# Fitting a nanobody to a greasy patch with charged edges

How does a binder cover exposed hydrophobic side chains while accommodating the acids beside them? That was the problem posed by this site on an MD-2-related lipid-recognition domain-containing protein from Decapoda. Every structure and binding effect described here came from computation, with none measured experimentally.

The target: MRGFFLVLLCWAAADASTLFQDCGSVGSDVELNVEGCTMPPCQLKRGEVVDVNFKFTSSKDSTGLEIEALANIGGIEFPWVGIDTNGCHYTSCPISAGSHVDWTLPVEILNEYPAISVVVTFKLVDDSGSSQACALLPATII

The starting nanobody: EVQLVESGGGLVQAGGSLRLSCVASGITIEDHILAWYRQPPGNERDWVATIYDENTLYADSVKGRFTVSRDNAKNTLYLQMNSLEPEDTATYYCWDMNDRIWGQGTLVTVSS

This is the structural model for those sequences.
Amino acid sequence: MRGFFLVLLCWAAADASTLFQDCGSVGSDVELNVEGCTMPPCQLKRGEVVDVNFKFTSSKDSTGLEIEALANIGGIEFPWVGIDTNGCHYTSCPISAGSHVDWTLPVEILNEYPAISVVVTFKLVDDSGSSQACALLPATII
Amino acid sequence: EVQLVESGGGLVQAGGSLRLSCVASGITIEDHILAWYRQPPGNERDWVATIYDENTLYADSVKGRFTVSRDNAKNTLYLQMNSLEPEDTATYYCWDMNDRIWGQGTLVTVSS
Repeated sequence: MRGFFLVLLCWAAADASTLFQDCGSVGSDVELNVEGCTMPPCQLKRGEVVDVNFKFTSSKDSTGLEIEALANIGGIEFPWVGIDTNGCHYTSCPISAGSHVDWTLPVEILNEYPAISVVVTFKLVDDSGSSQACALLPATII
Repeated sequence: EVQLVESGGGLVQAGGSLRLSCVASGITIEDHILAWYRQPPGNERDWVATIYDENTLYADSVKGRFTVSRDNAKNTLYLQMNSLEPEDTATYYCWDMNDRIWGQGTLVTVSS
């Protein structure tokens, strides 16, 4: 009698994106990729630059795209200062309805930042004020 | 010329109080994220407190003893330090996160 050994080869899914909580994206197929992070809380090391990538399909025509970043600490929101808020510097504008947007921002993690846990809100806002992409991401500044 | 200038440091006995001031010139600090840091002798600069609008955050080591505040009309950031301990001895710096500008520091020495 031949022994039946079931070898379960569980291939870990190749993880090309960061897990996040959607906060009201009106665009579709939203993906977030934070360099070095697949499972939050993301570890953001002071003195480093971290690439933050968004991919999405735009729901409308827009002449521009504004980047908003907020840090929530214990329920209090602080602006993430020192970032370039003009999203057209990082993708081609104008953006057409149904177009695929691939957008990357280098974010500097300042040495002066306190070593605390935050929830970061990233928004990519179109010319009507709607968030085409909106992500909540827990992080720890180290 | 943009400057932050701290004052109010000095020698104080343990259990005492001091109030530090940080006066800004060449910029308006309203709506800025402002912070206090301290550098103990021979050590790295440590975060103490942050203020943004009406919101404040504190390092665990100073919670309940220190209060950060500001007066936008005077363009001034404050740090009220109560129940001072010898381990609070440091040079205290104010920092404007929006403009990435440091003050020159004020020395606080807490004797036992």

Residues are numbered sequentially along each chain, without an antibody numbering scheme. The target offered a strand carrying Ile73, Ile76, Glu77, Phe78 and Pro79, followed by Val81 in a loop. Nearby lay its Glu108 and a loop bearing Leu110, Glu112, Tyr113 and Pro114. All replacements were in the binder, and each variant was compared with the working design, the best so far.

## Isoleucine 33 to valine

The modelled interface improved. In CDR1, Ile33 had touched the target's Phe78 and Pro79, while valine kept only Pro79. The binder's Thr50 and Asn55 now reached Phe78, and Asn55 gained a hydrogen bond to the target's Glu77 backbone. Trimming one carbon may have let CDR2 settle closer. This became the working design.

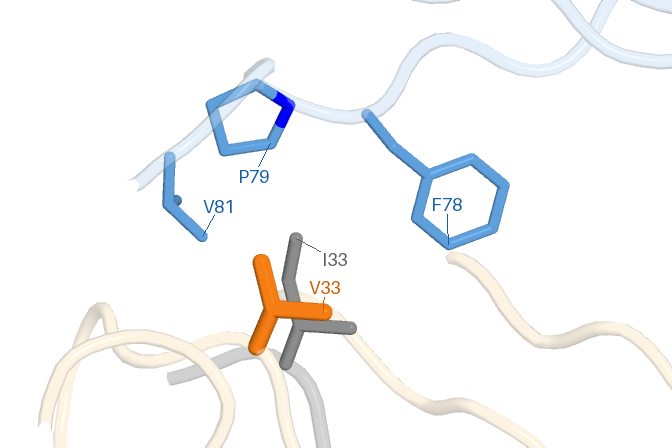
Isoleucine 33 to valine beside Phe78, Pro79 and Val81, with the old side chain gray, the new one orange and target residues blue. Throughout, dashed lines are the polar contacts of just the one model drawn; the text counts only contacts that most of the models share.

## Valine 33 to alanine, tyrosine 52 to glutamate

Predicted affinity fell sharply, and no reliable binding pose emerged. Val33 had covered the target's Pro79, and Tyr52 of CDR2 both Phe78 and Pro79. Lost hydrophobic surface, a charge beside those rings, or both could have been responsible.

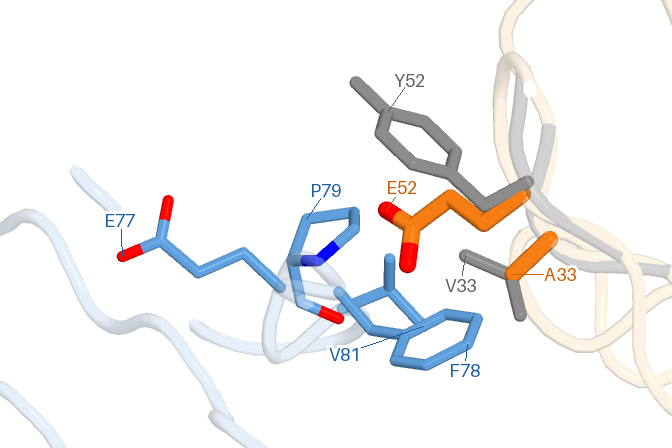
Valine 33 to alanine and tyrosine 52 to glutamate, overlaid on the earlier pose near target Glu77, Phe78, Pro79 and Val81.

## Arginine 100 to aspartate

This replacement was expected to hurt badly, and the complex could not be modelled with confidence. In CDR3, Arg100 had formed a salt bridge with the target's Glu108 and leaned on Leu110. A short, negative side chain probably turned attraction into repulsion.

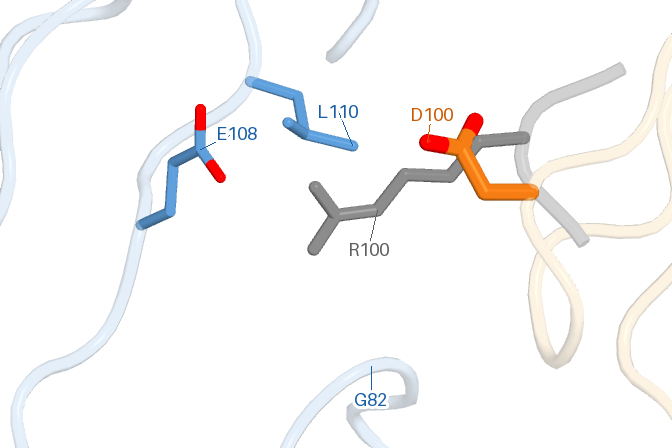
Arginine 100 to aspartate near target Gly82, Glu108 and Leu110.

## Threonine 50 to isoleucine, aspartate 53 to glutamate

Predicted affinity rose. Of these CDR2 positions, 53 made no consistent target contact with either acid. Ile50 kept threonine's contact with the target's Phe78 and added Pro114, linking two hydrophobic parts of the site. Both replacements were carried forward, though this variant alone could not divide the credit.

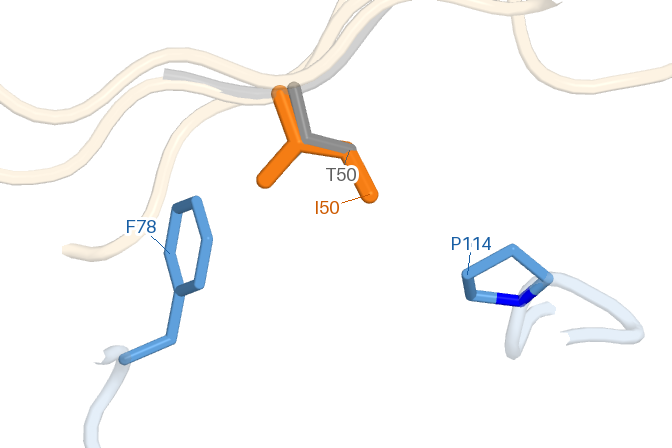
Threonine 50 to isoleucine with target Phe78 and Pro114.

## Tyrosine 52 to alanine, threonine 56 to serine

The modelled interface deteriorated. Alanine still touched the target's Phe78 but lost tyrosine's contact with Pro79. Position 56 in CDR2 only grazed Ile76 and Phe78 either way, so the missing ring was the likelier cause.

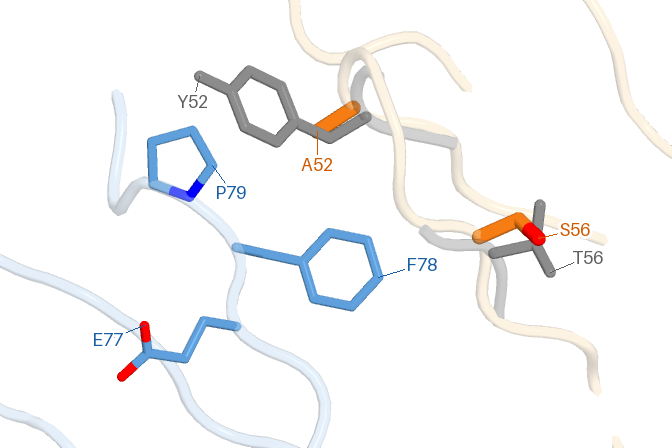
Tyrosine 52 to alanine and threonine 56 to serine near target Glu77, Phe78 and Pro79.

## Valine 33 to leucine, asparagine 98 to glutamate

This variant was expected to be a much weaker binder. Leucine touched the target's Pro79 and Val81, as valine by then did, and glutamate in CDR3 kept asparagine's contact with Val81. The unchanged contacts left the decline unexplained.

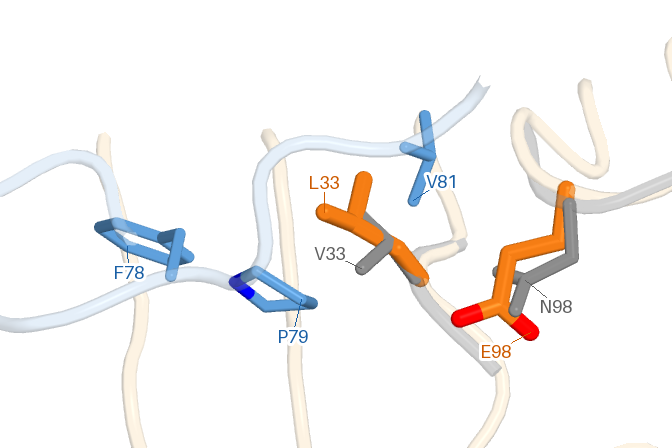
Valine 33 to leucine and asparagine 98 to glutamate near target Phe78, Pro79 and Val81.

## Isoleucine 50 to leucine, asparagine 98 to proline

Predicted affinity dropped steeply. Leucine, branching differently from isoleucine, held the target's Phe78 but missed Pro114. Proline retained the Val81 contact, though it may have strained the CDR3 backbone. Either replacement could have contributed.

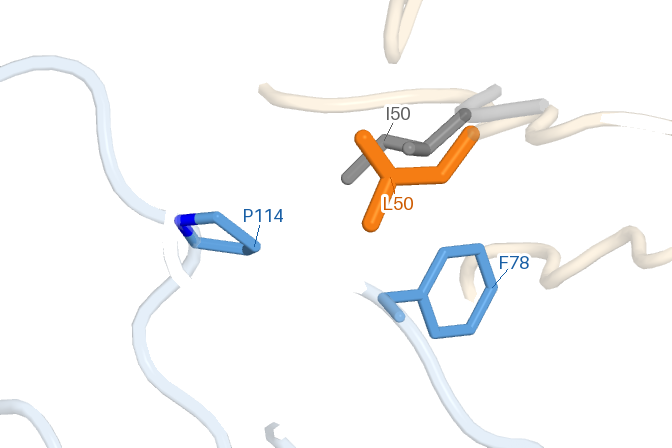
Isoleucine 50 to leucine with target Phe78 and Pro114.

## Asparagine 55 to threonine

The modelled interface deteriorated greatly. Threonine still rested against the target's Ile76 and Phe78, but the hydrogen bond to the Glu77 backbone vanished. Asparagine's amide apparently had a reach and geometry that a hydroxyl could not match.

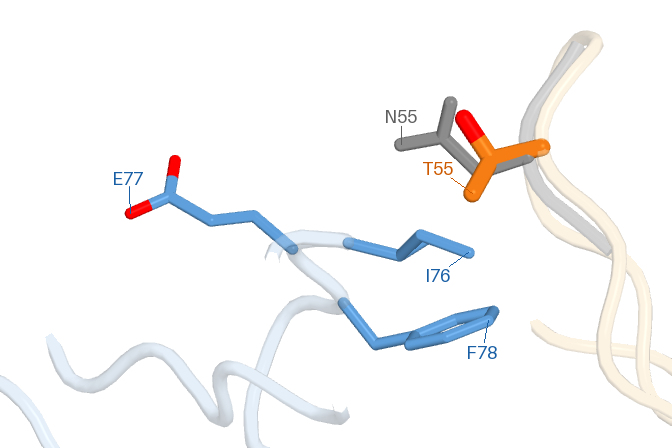
Asparagine 55 to threonine beside target Ile76, Glu77 and Phe78.

## Tryptophan 95 to lysine

Predicted affinity was essentially unchanged. Tryptophan in CDR3 had lain against the target's Leu110 and Glu112. Lysine formed a salt bridge with Glu112 instead, while the binder's Met97 lost contact with Val81. The charge pair seemed to offset the lost packing, and the working design kept tryptophan.

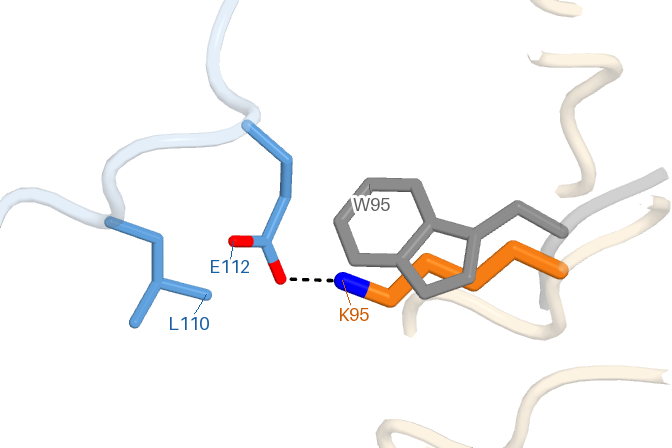
Tryptophan 95 to lysine near target Leu110 and Glu112.

## Leucine 57 to proline, arginine 100 to serine

This pair was expected to hurt severely. Position 57 in CDR2 kept the target's Phe78 but traded Ile73 for Ile76. Serine lost the Glu108 salt bridge and only brushed Leu110. The binder's Ile50 also lost Pro114, and its Asn55 lost Phe78 and the backbone hydrogen bond. New contacts from its Trp47 to Ile116 and Trp95 to Tyr113 evidently did not compensate.

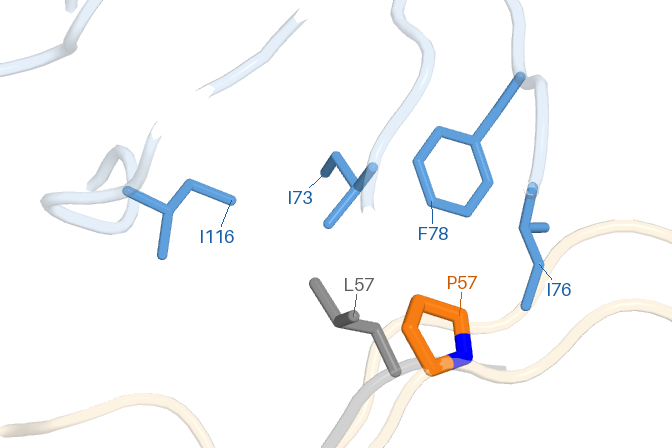
Leucine 57 to proline among target Ile73, Ile76, Phe78 and Ile116.

## Valine 33 to arginine, asparagine 55 to aspartate

Predicted affinity plunged, leaving no dependable pose. Arginine brought bulk and charge where valine had met the target's Pro79 and Val81. Aspartate lacked the side-chain hydrogen bond donor that asparagine could offer the Glu77 backbone. Both were plausible causes.

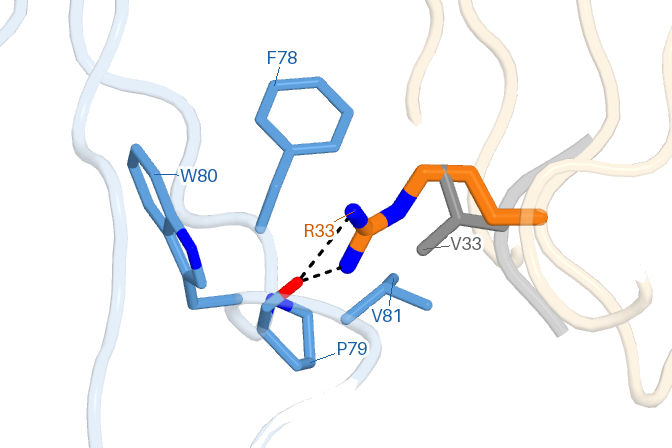
Valine 33 to arginine near target Phe78, Pro79, Trp80 and Val81.

## Tyrosine 52 to histidine, methionine 97 to phenylalanine

This variant was expected to be a stronger binder. Histidine's smaller ring preserved the contacts with the target's Phe78 and Pro79. In CDR3, methionine had been touching Val81, whereas phenylalanine lay against Glu112 and Tyr113, perhaps benefiting from an aromatic neighbor. Both entered the working design, their separate contributions unknown.

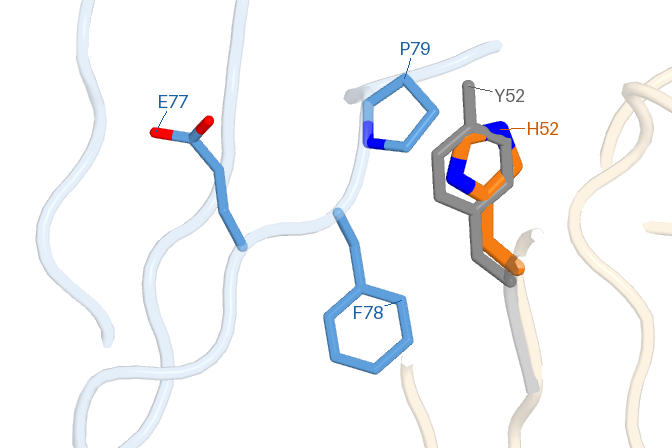
Tyrosine 52 to histidine beside target Glu77, Phe78 and Pro79.

## Leucine 57 to serine, phenylalanine 97 to lysine

The modelled interface became much poorer. Serine kept the target's Ile73 and Phe78 and added a hydrogen bond to the Ile73 backbone. Lysine kept Tyr113 but lost Glu112, despite their opposite charges. The binder's Trp47 gained Ile73 and its Trp95 gained Leu110 and Tyr113, while Ile50 lost Pro114. The additions probably could not make up for two hydrophobic side chains.

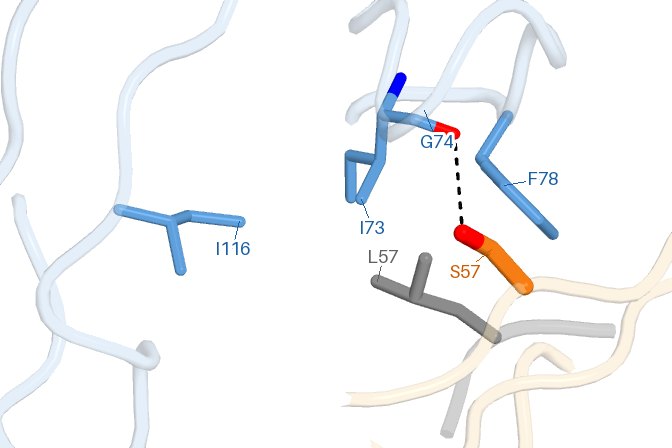
Leucine 57 to serine near target Ile73, Gly74, Phe78 and Ile116.

## Isoleucine 50 to threonine

Predicted affinity fell. Restoring threonine preserved contact with the target's Phe78 but gave up Pro114. This single reversal isolated the value of isoleucine, which probably lay in spanning both rings.

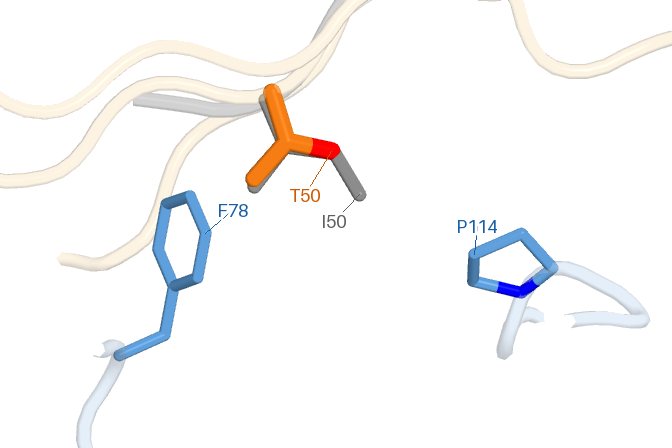
Isoleucine 50 to threonine with target Phe78 and Pro114.

## Tryptophan 95 to valine

This replacement was expected to hurt. Valine scarcely reached the target's Glu112, which tryptophan had covered, and the binder's Phe97 lost Tyr113. Since lysine had been tolerated earlier, reach seemed to matter more here than aromaticity.

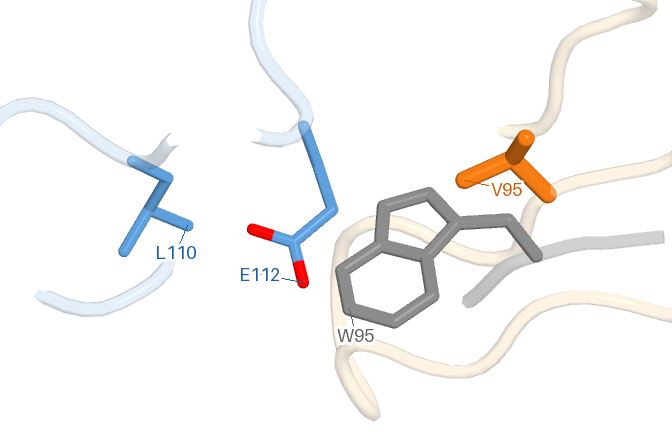
Tryptophan 95 to valine near target Leu110 and Glu112.

## Valine 33 to tyrosine

The modelled interface deteriorated sharply. Tyrosine added the target's Phe78 to valine's contacts with Pro79 and Val81. However, the binder's Asn55 lost its hydrogen bond, Leu57 lost Phe78, and Asn98 lost Val81. The large ring probably wedged its neighbors away.

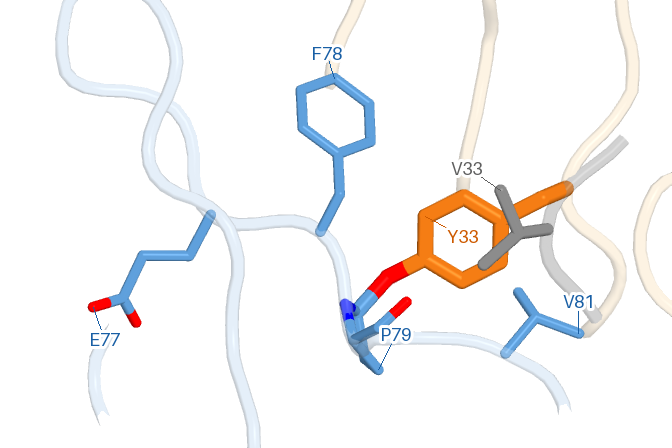
Valine 33 to tyrosine near target Glu77, Phe78, Pro79 and Val81.

## What the predictions favored

The best design carried Val33, Ile50, His52, Glu53 and Phe97. It had a confidently modelled interface and was expected to be a much stronger binder than the starting nanobody.

Its sequence: EVQLVESGGGLVQAGGSLRLSCVASGITIEDHVLAWYRQPPGNERDWVAIIHEENTLYADSVKGRFTVSRDNAKNTLYLQMNSLEPEDTATYYCWDFNDRIWGQGTLVTVSS

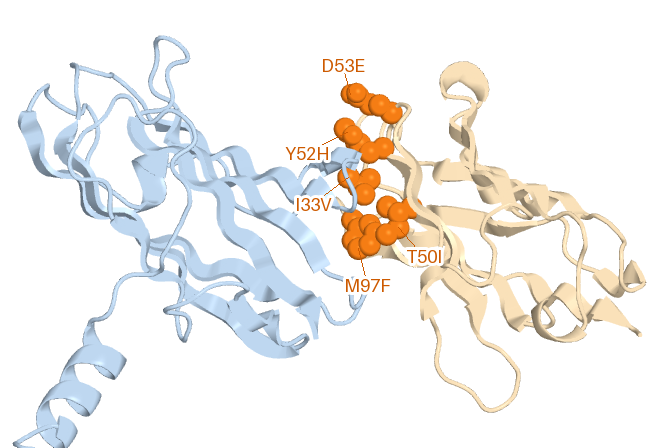
The final complex, with the target pale blue, the binder pale orange and side chains that differ from the start as orange spheres.

Around the target's Phe78 and Pro79, the predictions favored closely fitted side chains: a compact valine at binder position 33, isoleucine at 50 reaching across to Pro114, and asparagine at 55 bonding to the Glu77 backbone. A ring at 52, leucine at 57 and asparagine at 98 also appeared preferable, though they were only replaced in paired changes.

Toward the target's acids, they favored arginine at 100, which paired with Glu108 and also bonded to the Gly82 backbone in the final model. Position 95 suited a side chain long enough to reach Glu112, and phenylalanine at 97 fitted against Glu112 and Tyr113. The unvaried framework residues Tyr37 and Trp102 also met Glu112, while Trp47 covered Pro114.

The predictions argued most clearly against bulk at 33, losing the amide at 55, an acid at 100, and shortening 50 or 95. A new contact was no assurance of higher predicted affinity when neighboring residues lost theirs.